Q: The target is bacterial ATP phosphoribosyltransferase: MEIMYLRNSDIPQYLEDGVVDIAIVGENLLLEKQKNIEIIQKLGFSKCRVSLAIPKEIETDDIGYFQGKRIATSYPNTLNSFLLKNKISADIHVISGSVEIAPNIGLADGICDIVSSGSTLFKNGLRETITILKSEAVLAKTPLLSNDKQSILEKFLFRIQSVLRAKKF

The starting binder is a nanobody, numbered sequentially along its chain: QVQLAESGGGLVQPGGSLRLSCSASGGIDSPYWMGWYRQAPGKQRELVASIYDGGFDLTNYADSVKGRFTISRDNVEKRVYLEMNNLKPEDTAVYYCNATLDGRSYWGQGTQVTVSS

Structure prediction before any mutation:
């Protein structure tokens, strides 16, 4: 068994291409990258949620609020899937950092972002309104896994339920 | 023992449509990940489409089938469907249903899909 140290954002592509056989990765990242990759085990740690948030003075929790609005996010594919399922038409503004400041500087009417404690939202005058996706660390495997490696993986899975995550170093 | 059963395969002309169904029995309860694989003669098995329960159904597709195939799930009937439209000869394969729950992977016996004049 060989351990590779990779940037989190690269893991879904490496799984799809068979460069790595298995990985521990955030559920939200795997789904956002839209790679056709098997998720084999939820691991129960690194829990967070992908949520919509709006300025705190806006007092509605109705999803209809977002109709015709501008939403800033680092998770455009997850957001778009949610909006389409709920028949909401909104402008998605993709931002690769500091998404929480967009409403305060007039770039967006709300955001879609990862929320853990909610403290970053409060500091920026935002409140969480709708959870799109709950996320945790998952074990995922390449679609290209050979049969002999599959047998090794099955033995390893007995032990992985007590071993909790990929290390990035 | 857990068993998956596929149905809906058959012979169809190019441009036609088929709907595959997969049902589970024998103790598997609400798998959070399900997928359809296919294997053509002399080729590796490939993942065609997958569906994941992340609070709502999240779907992914192989590039070769995007826009033509649709995966869906019925949690009440515990079935997974693959709607295949605009079928092409290169879609000819044995199609396998796959379900994963708590690190265990379950496979059906496969259903033949043949696209030919």
């Amino acid at each position: 068994m060989e351990i590779m140290y990779l940037r989190n954002s690269d893991i879904p592509q490496y799984l799809e291409d068979g460069v790595v056989d298995i990985a521990i990765v955030g559920e939200n990242l795997l789904l956002e990258k839209q790679k056709n990759i098997e998720i084999i085990q939820k691991l129960g740690f690194s829990k967070c949620r992908v949520s919509l948030a709006i300025p705190k003075e806006i007092e509605t929790d109705d999803i209809g609020y977002f109709q015709g609005k501008r939403i800033a996010t680092s998770y455009p594919n997850t957001l778009n899937s949610f909006l389409l399922k709920n028949k909401i038409s909104a402008d998605i503004h993709v931002i690769s950092g500091s998404v929480e400041i967009a409403p305060n500087i007039g770039l967006a009417d709300g955001i879609c972002d990862i929320v853990s404690s909610g403290s970053t939202l409060f500091k920026n005058g935002l409140r969480e309104t709708i959870t799109i996706l709950k996320s945790e660390a998952v074990l995922a495997k390449t679609p290209l896994l050979s049969n002999d490696k599959q047998s090794i993986l099955e033995k390893f899975l007995f032990r992985i339920q007590s071993v909790l995550r990929a290390k990035k170093f | 023992q857990v068993q998956l059963a596929e149905s809906g395969g058959g012979l169809v002309q190019p441009g036609g449509s088929l709907r595959l169904s997969c049902s589970a029995s024998g103790g598997i309860d609400s798998p959070y990940w399900m997928g359809w694989y296919r294997q053509a003669p002399g080729k590796q098995r490939e993942l065609v489409a997958s569906i994941y329960d992340g609070g709502f159904d999240l779907t992914n597709y192989a590039d070769s089938v995007k826009g033509r195939f649709t995966i869906s799930r019925d949690n009440v009937e515990k079935r997974v469907y693959l709607e295949m439209n605009n079928l092409k000869p290169e879609d000819t394969a044995v199609y396998y249903c796959n379900a994963t729950l708590d690190g265990r992977s379950y496979w059906g016996q496969g259903t033949q899909v043949t696209v030919s004049s």

A: Every structure and binding effect described here is a computed prediction rather than a measurement.

Q: Does Y32F+Y52F+D102I improve the binder's fit to the target?

A: No, predicted binding worsens greatly. In the parent sequence, CDR1's Y32 hydrogen-bonds to the backbone of target I40, CDR2's Y52 hydrogen-bonds to target E27, and CDR3's D102 only grazes the surface. Phenylalanine lacks tyrosine's hydroxyl, so lost bonds may be responsible, but the variant has no reliable placement to confirm that.

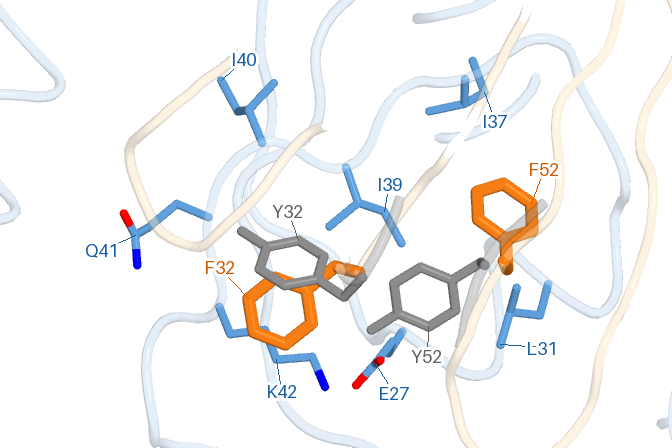
Y52F and Y32F near target E27, I40 and K42, with old side chains gray, new ones orange and target residues blue. Here and below, any dashes link polar atoms that lie close in one sampled model; a bond that most other predictions lack is treated as absent in the text.

Q: Is W33H+G54Q+T100I expected to enhance or reduce affinity?

A: It is expected to reduce it. The parent's W33 rests against target E38 and I39, T100 hydrogen-bonds to E38, and G54 makes little contact. Histidine offers a smaller ring and isoleucine cannot keep that side-chain bond. Either could matter, though the new pose is uncertain.

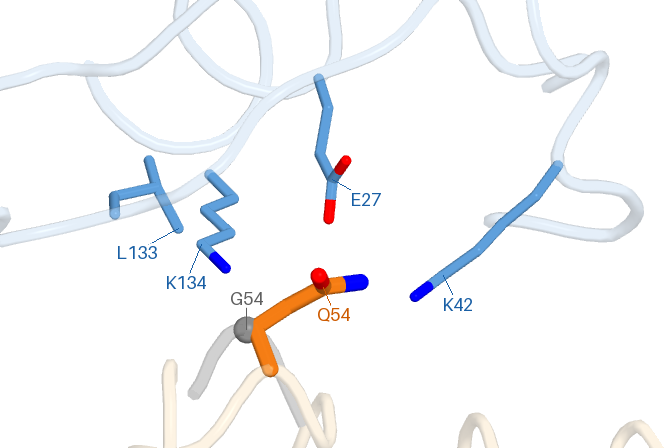
G54Q, overlaid on the parent's pose, near target E27, L133 and K134.

Q: Does G103A+S105T loosen the binder's hold?

A: Yes, the predicted hold is much weaker. Binder G103 pairs backbone to backbone with the target's strand at I40 and also bonds to Q41, while S105 skims target E38. With no dependable pose for the variant, the contacts don't explain why such small additions cost so much.

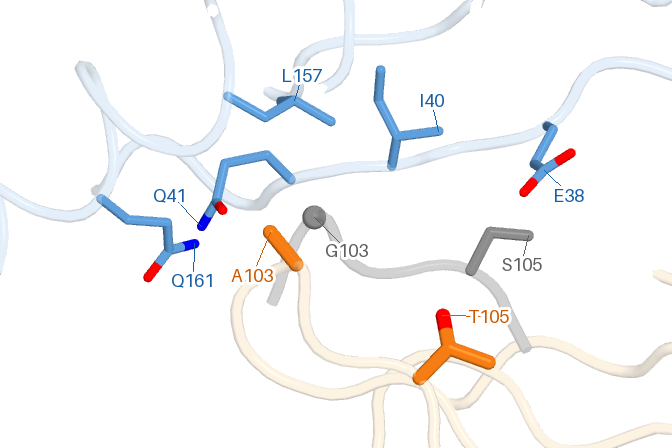
G103A and S105T near target E38, I40 and Q41.

Q: Suppose the binder carried F56Y+D102S. What would happen?

A: Predicted binding would weaken sharply. Binder F56 lies against target F82, K85 and I132, and D102 brushes I40, Q41 and Q161. The swaps add a hydroxyl to a largely nonpolar contact and remove a charge, but the variant cannot be placed reliably, leaving the cause open.

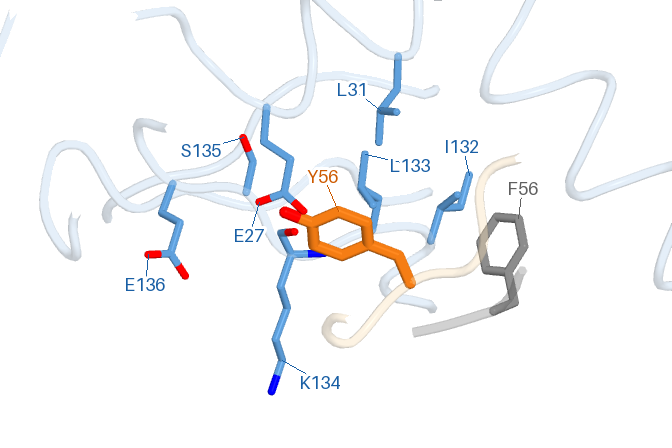
F56Y, overlaid on the parent's pose, near target L31, I132 and L133.

Q: Does W33Y improve complementarity?

A: Yes, predicted binding improves. Tyrosine keeps the ring contact with target E38 and I39 and adds a hydrogen bond to the backbone of I37. Elsewhere, binder L47 reaches target P143 and binder D53 bonds to K42, while binder S50 loses its bond to N36. The gain may therefore reflect a wider resettling. This becomes the parent sequence.

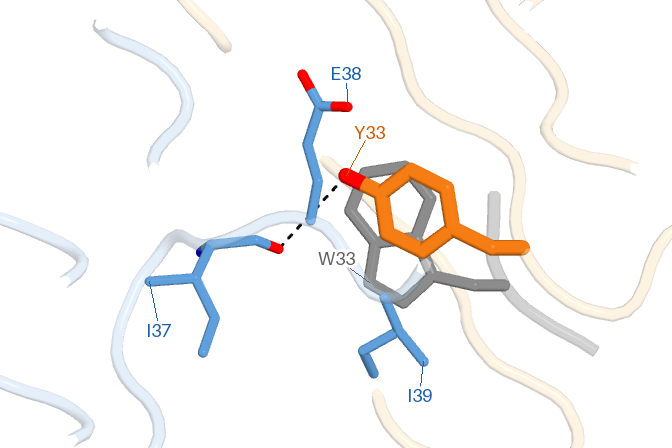
W33Y beside target I37, E38 and I39.

Q: Should Y33D+Y52F+G55L raise or lower affinity?

A: It is expected to lower it greatly, and no trustworthy pose emerges. Aspartate replaces the binder's ring with a negative charge beside target E38, which plausibly repels it. Y52F again removes the hydroxyl by target E27, and G55L adds bulk where there was little contact. Their effects cannot be separated.

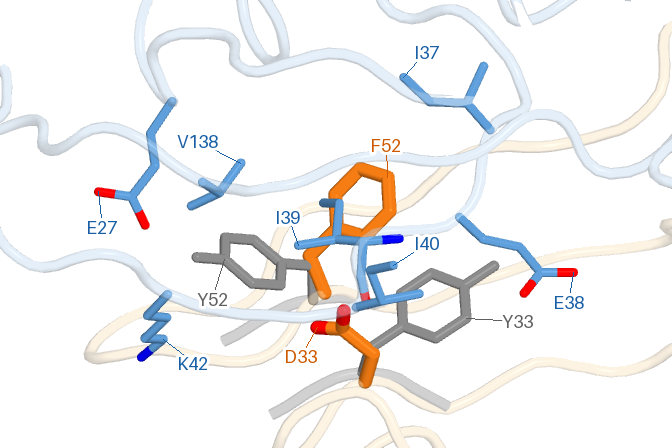
Y52F and Y33D, overlaid on the parent's pose, near target E27, E38 and I39.

Q: Does G54A+L101V+R104S reduce the binder's grip?

A: Yes, the predicted grip is reduced. Binder position 54 makes only glancing contacts before and after, position 101 has no consistent partner, and position 104 trades a faint touch on target F158 for one on Q161. These contacts don't account for the loss.

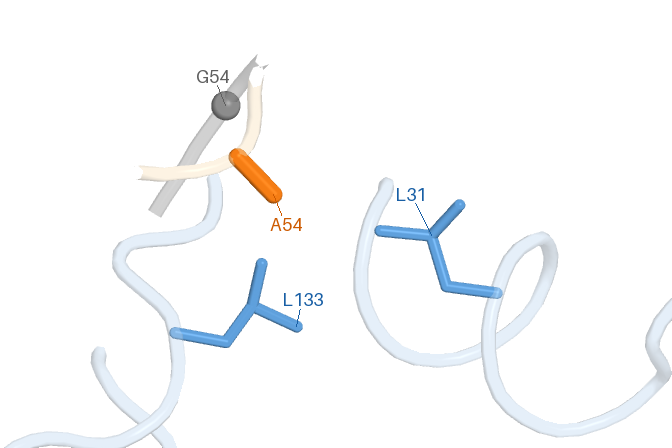
G54A near target L31 and L133, with the parent overlaid on the new pose.

Q: What would happen with T100N+G103F?

A: Predicted binding would improve. In this parent, T100 simply leans on target I40, whereas N100's amide hydrogen-bonds to E38 and the backbone of I39. Binder F103 gives up glycine's pairing with I40, but its backbone bonds to Q41 and its ring settles against Q41 and the target helix at L157, I160, Q161 and L164. That largely hydrophobic patch seems to suit a ring, though either swap could supply the gain. Both join the parent sequence.

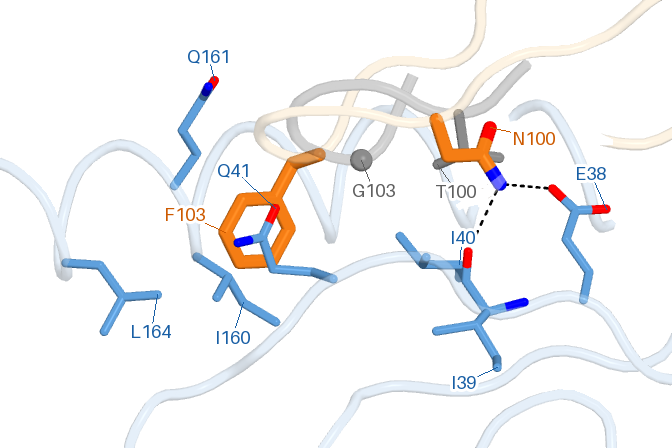
G103F and T100N near target E38, I39, Q41, I160 and L164.

Q: Does Y52F+F56I+D102E make for a better fit?

A: No, predicted binding is far worse. Binder F52 still touches target E27, I39 and K42 but loses the hydrogen bond to E27. Binder F56, by now resting on target E27, L31 and L133, becomes an isoleucine that only grazes K85. Binder E102 gains a salt bridge to target R165, which apparently cannot offset those losses.

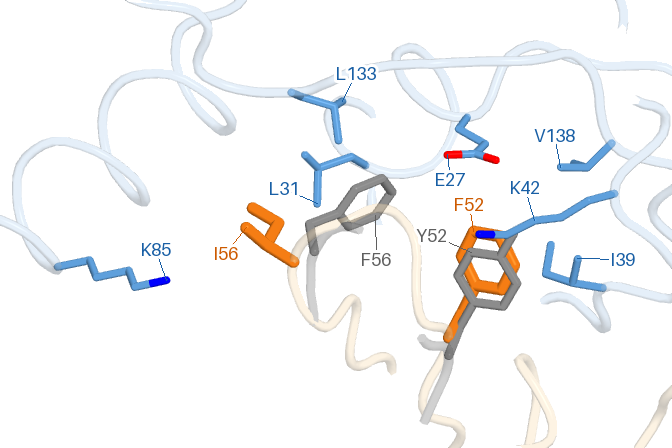
Y52F and F56I near target E27, L31, K85 and L133.

Q: Is F56W expected to enhance or reduce affinity?

A: It is expected to do neither. Tryptophan covers the same target residues, E27, L31 and L133, so its larger ring seems to find nothing extra. The parent keeps F56.

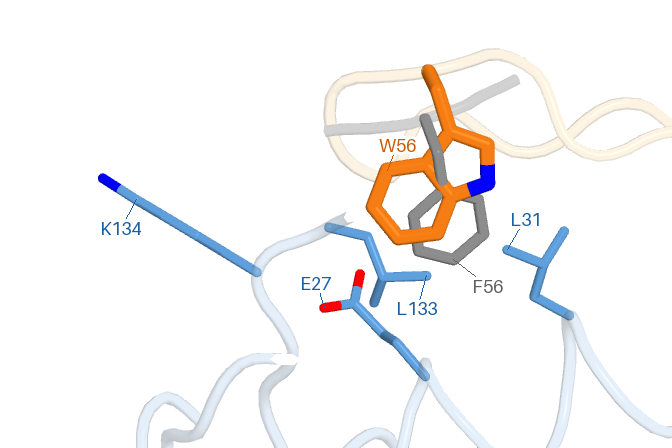
F56W beside target E27, L31 and L133.

Q: Does G54A+L58Y+F103W weaken the hold?

A: No, the predicted hold becomes firmer. Binder Y58 keeps leucine's contacts with target L31 and Q34, loses L30, and adds a hydrogen bond to L31's backbone. Binder W103 keeps phenylalanine's partners and extends to target L43. A54 remains marginal, while binder F56 slips off target E27 and L31. The two larger rings are plausible contributors, but neither is isolated. All three swaps enter the parent sequence.

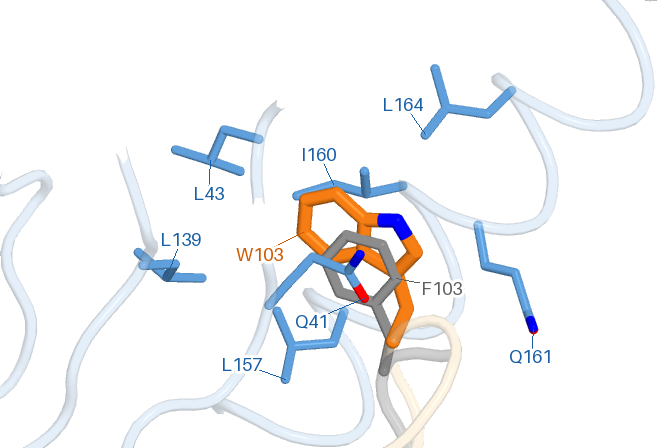
F103W among target Q41, L43, L157, I160 and L164.

Q: Suppose A54D+R104P+S105G were introduced. What then?

A: Predicted binding would drop steeply, with no convincing pose. Binder A54 sits near target E27, where aspartate may be repelled. Binder R104 rests on target Q161 and S105 hardly touches anything, but proline followed by glycine could reshape the loop next to W103. Both explanations are conjecture.

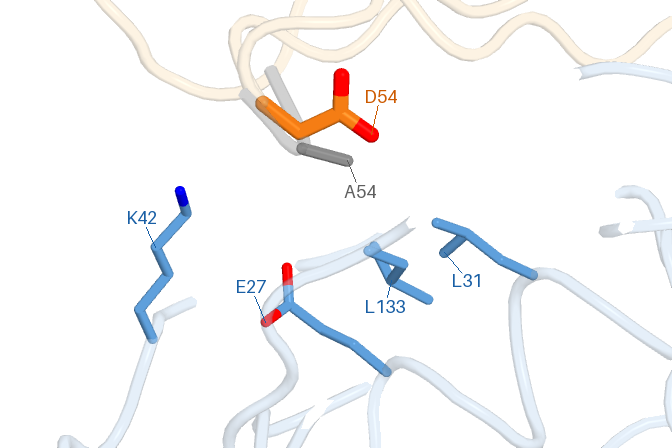
A54D, overlaid on the parent's pose, near target E27, L31 and L133.

Q: Does Y52L improve complementarity?

A: No, predicted binding worsens. Tyrosine hydrogen-bonds to target E27 and lies against E27, L31, I39 and K42, while leucine retains only I39. Binder Y32 shifts to bond with E27 but lets go of target Q41. This lone swap suggests that tyrosine's broad ring and polar tip are hard to replace here.

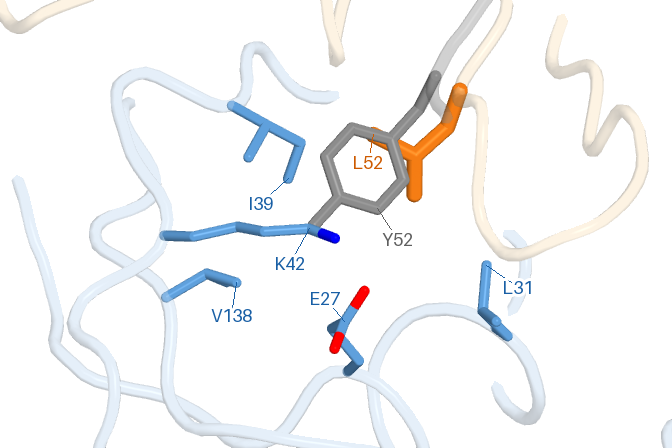
Y52L near target E27, L31, I39 and K42.

Q: Should Y33W raise or lower affinity?

A: Neither, the prediction is about the same. Both rings lie against target E38 and I39, and this time it is tryptophan that bonds to the backbone of I37. Tyrosine's earlier advantage apparently depended on its surroundings. The parent keeps Y33.

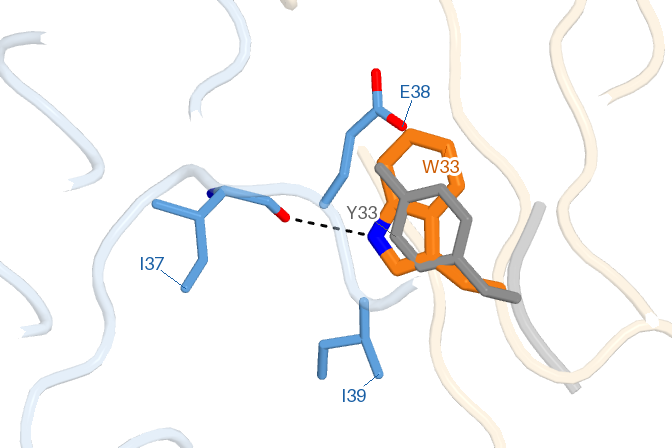
Y33W beside target I37, E38 and I39.

Q: Does Y32S+Y33W+S50F loosen the hold?

A: No, the predicted hold is firmer. Binder S32 gives up tyrosine's bonds to target I40 and Q41 and only skims K42. Binder W33 bonds to I37's backbone again, F50 lies against target N36 where serine scarcely reached, and binder N60 gains a bond to N36. Since Y33W alone changed little, the gain probably involves the other swaps, perhaps through closer contact with that target loop. All three are carried forward.

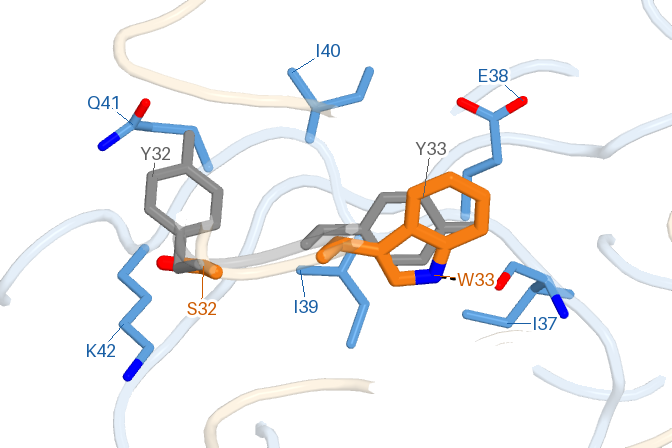
Y33W and Y32S along target I37 to K42.

Q: What would Y52R+Y58I+W103V do?

A: Predicted binding would weaken greatly, and the pose becomes uncertain. The swaps remove the binder's rings at target E27, at L31 and at the patch around L157 and I160. Arginine could in principle pair with E27, but isoleucine cannot make tyrosine's bond to L31 and valine is probably too short to span the patch. No single swap can be blamed.

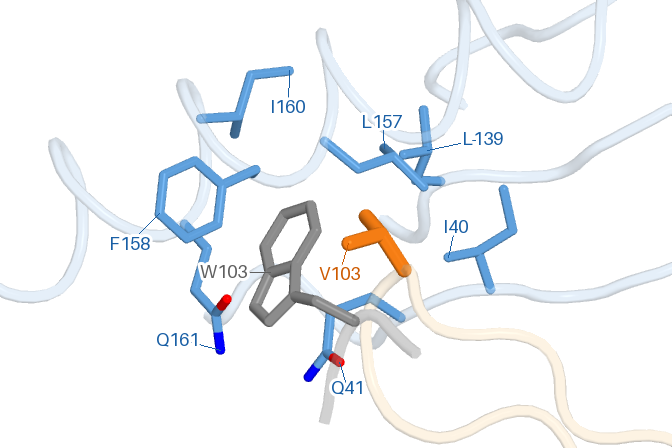
W103V, overlaid on the parent's pose, near target Q41, L157, I160 and Q161.

Q: Which design is best overall?

A: The parent produced by Y32S+Y33W+S50F. It differs from the start by Y32S+S50F+G54A+L58Y+T100N+G103W, has a confidently modelled interface, and is predicted to bind far better.

Its sequence is: QVQLAESGGGLVQPGGSLRLSCSASGGIDSPSWMGWYRQAPGKQRELVAFIYDAGFDYTNYADSVKGRFTISRDNVEKRVYLEMNNLKPEDTAVYYCNANLDWRSYWGQGTQVTVSS

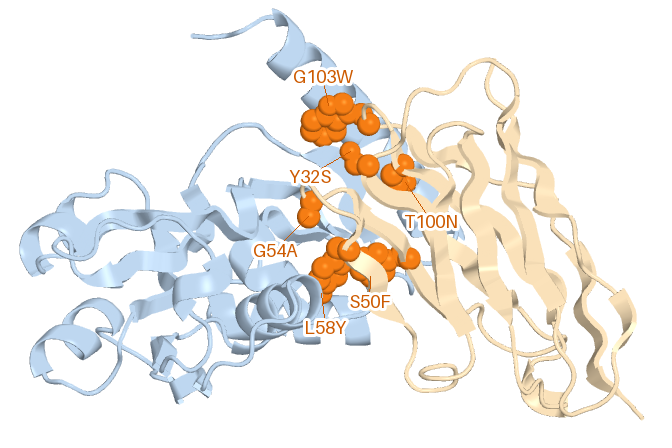
The final complex, with the target pale blue, the binder pale orange and side chains that differ from the start as orange spheres.

Q: What does this target want from a binder?

A: The predictions favor aromatic rings and hydrogen bonds around the target's E38 to K42 strand and its neighboring helices. The clearest preference is tyrosine at binder position 52, bonding to target E27. Position 33 takes tyrosine or tryptophan against target E38 and I39, and position 56 takes phenylalanine or tryptophan near L133.

Favored in combination are the binder's W103 on the hydrophobic patch of target L43, L157, I160 and L164, its N100 bonding to E38 and I39, and its Y58 at L31. Binder L47, F50 and N60 gather around target N36, binder Y37 bonds to E38, and binder D102 forms a salt bridge with R165. Position 32 can be small.

The predictions argue against replacing Y52, since every variant that did so fared worse. More tentatively, because these swaps came in groups, they disfavor nonaromatic residues at 33 and 56, alanine or valine at 103, aspartate facing target E27 or E38, and changes to binder D102, R104 or S105.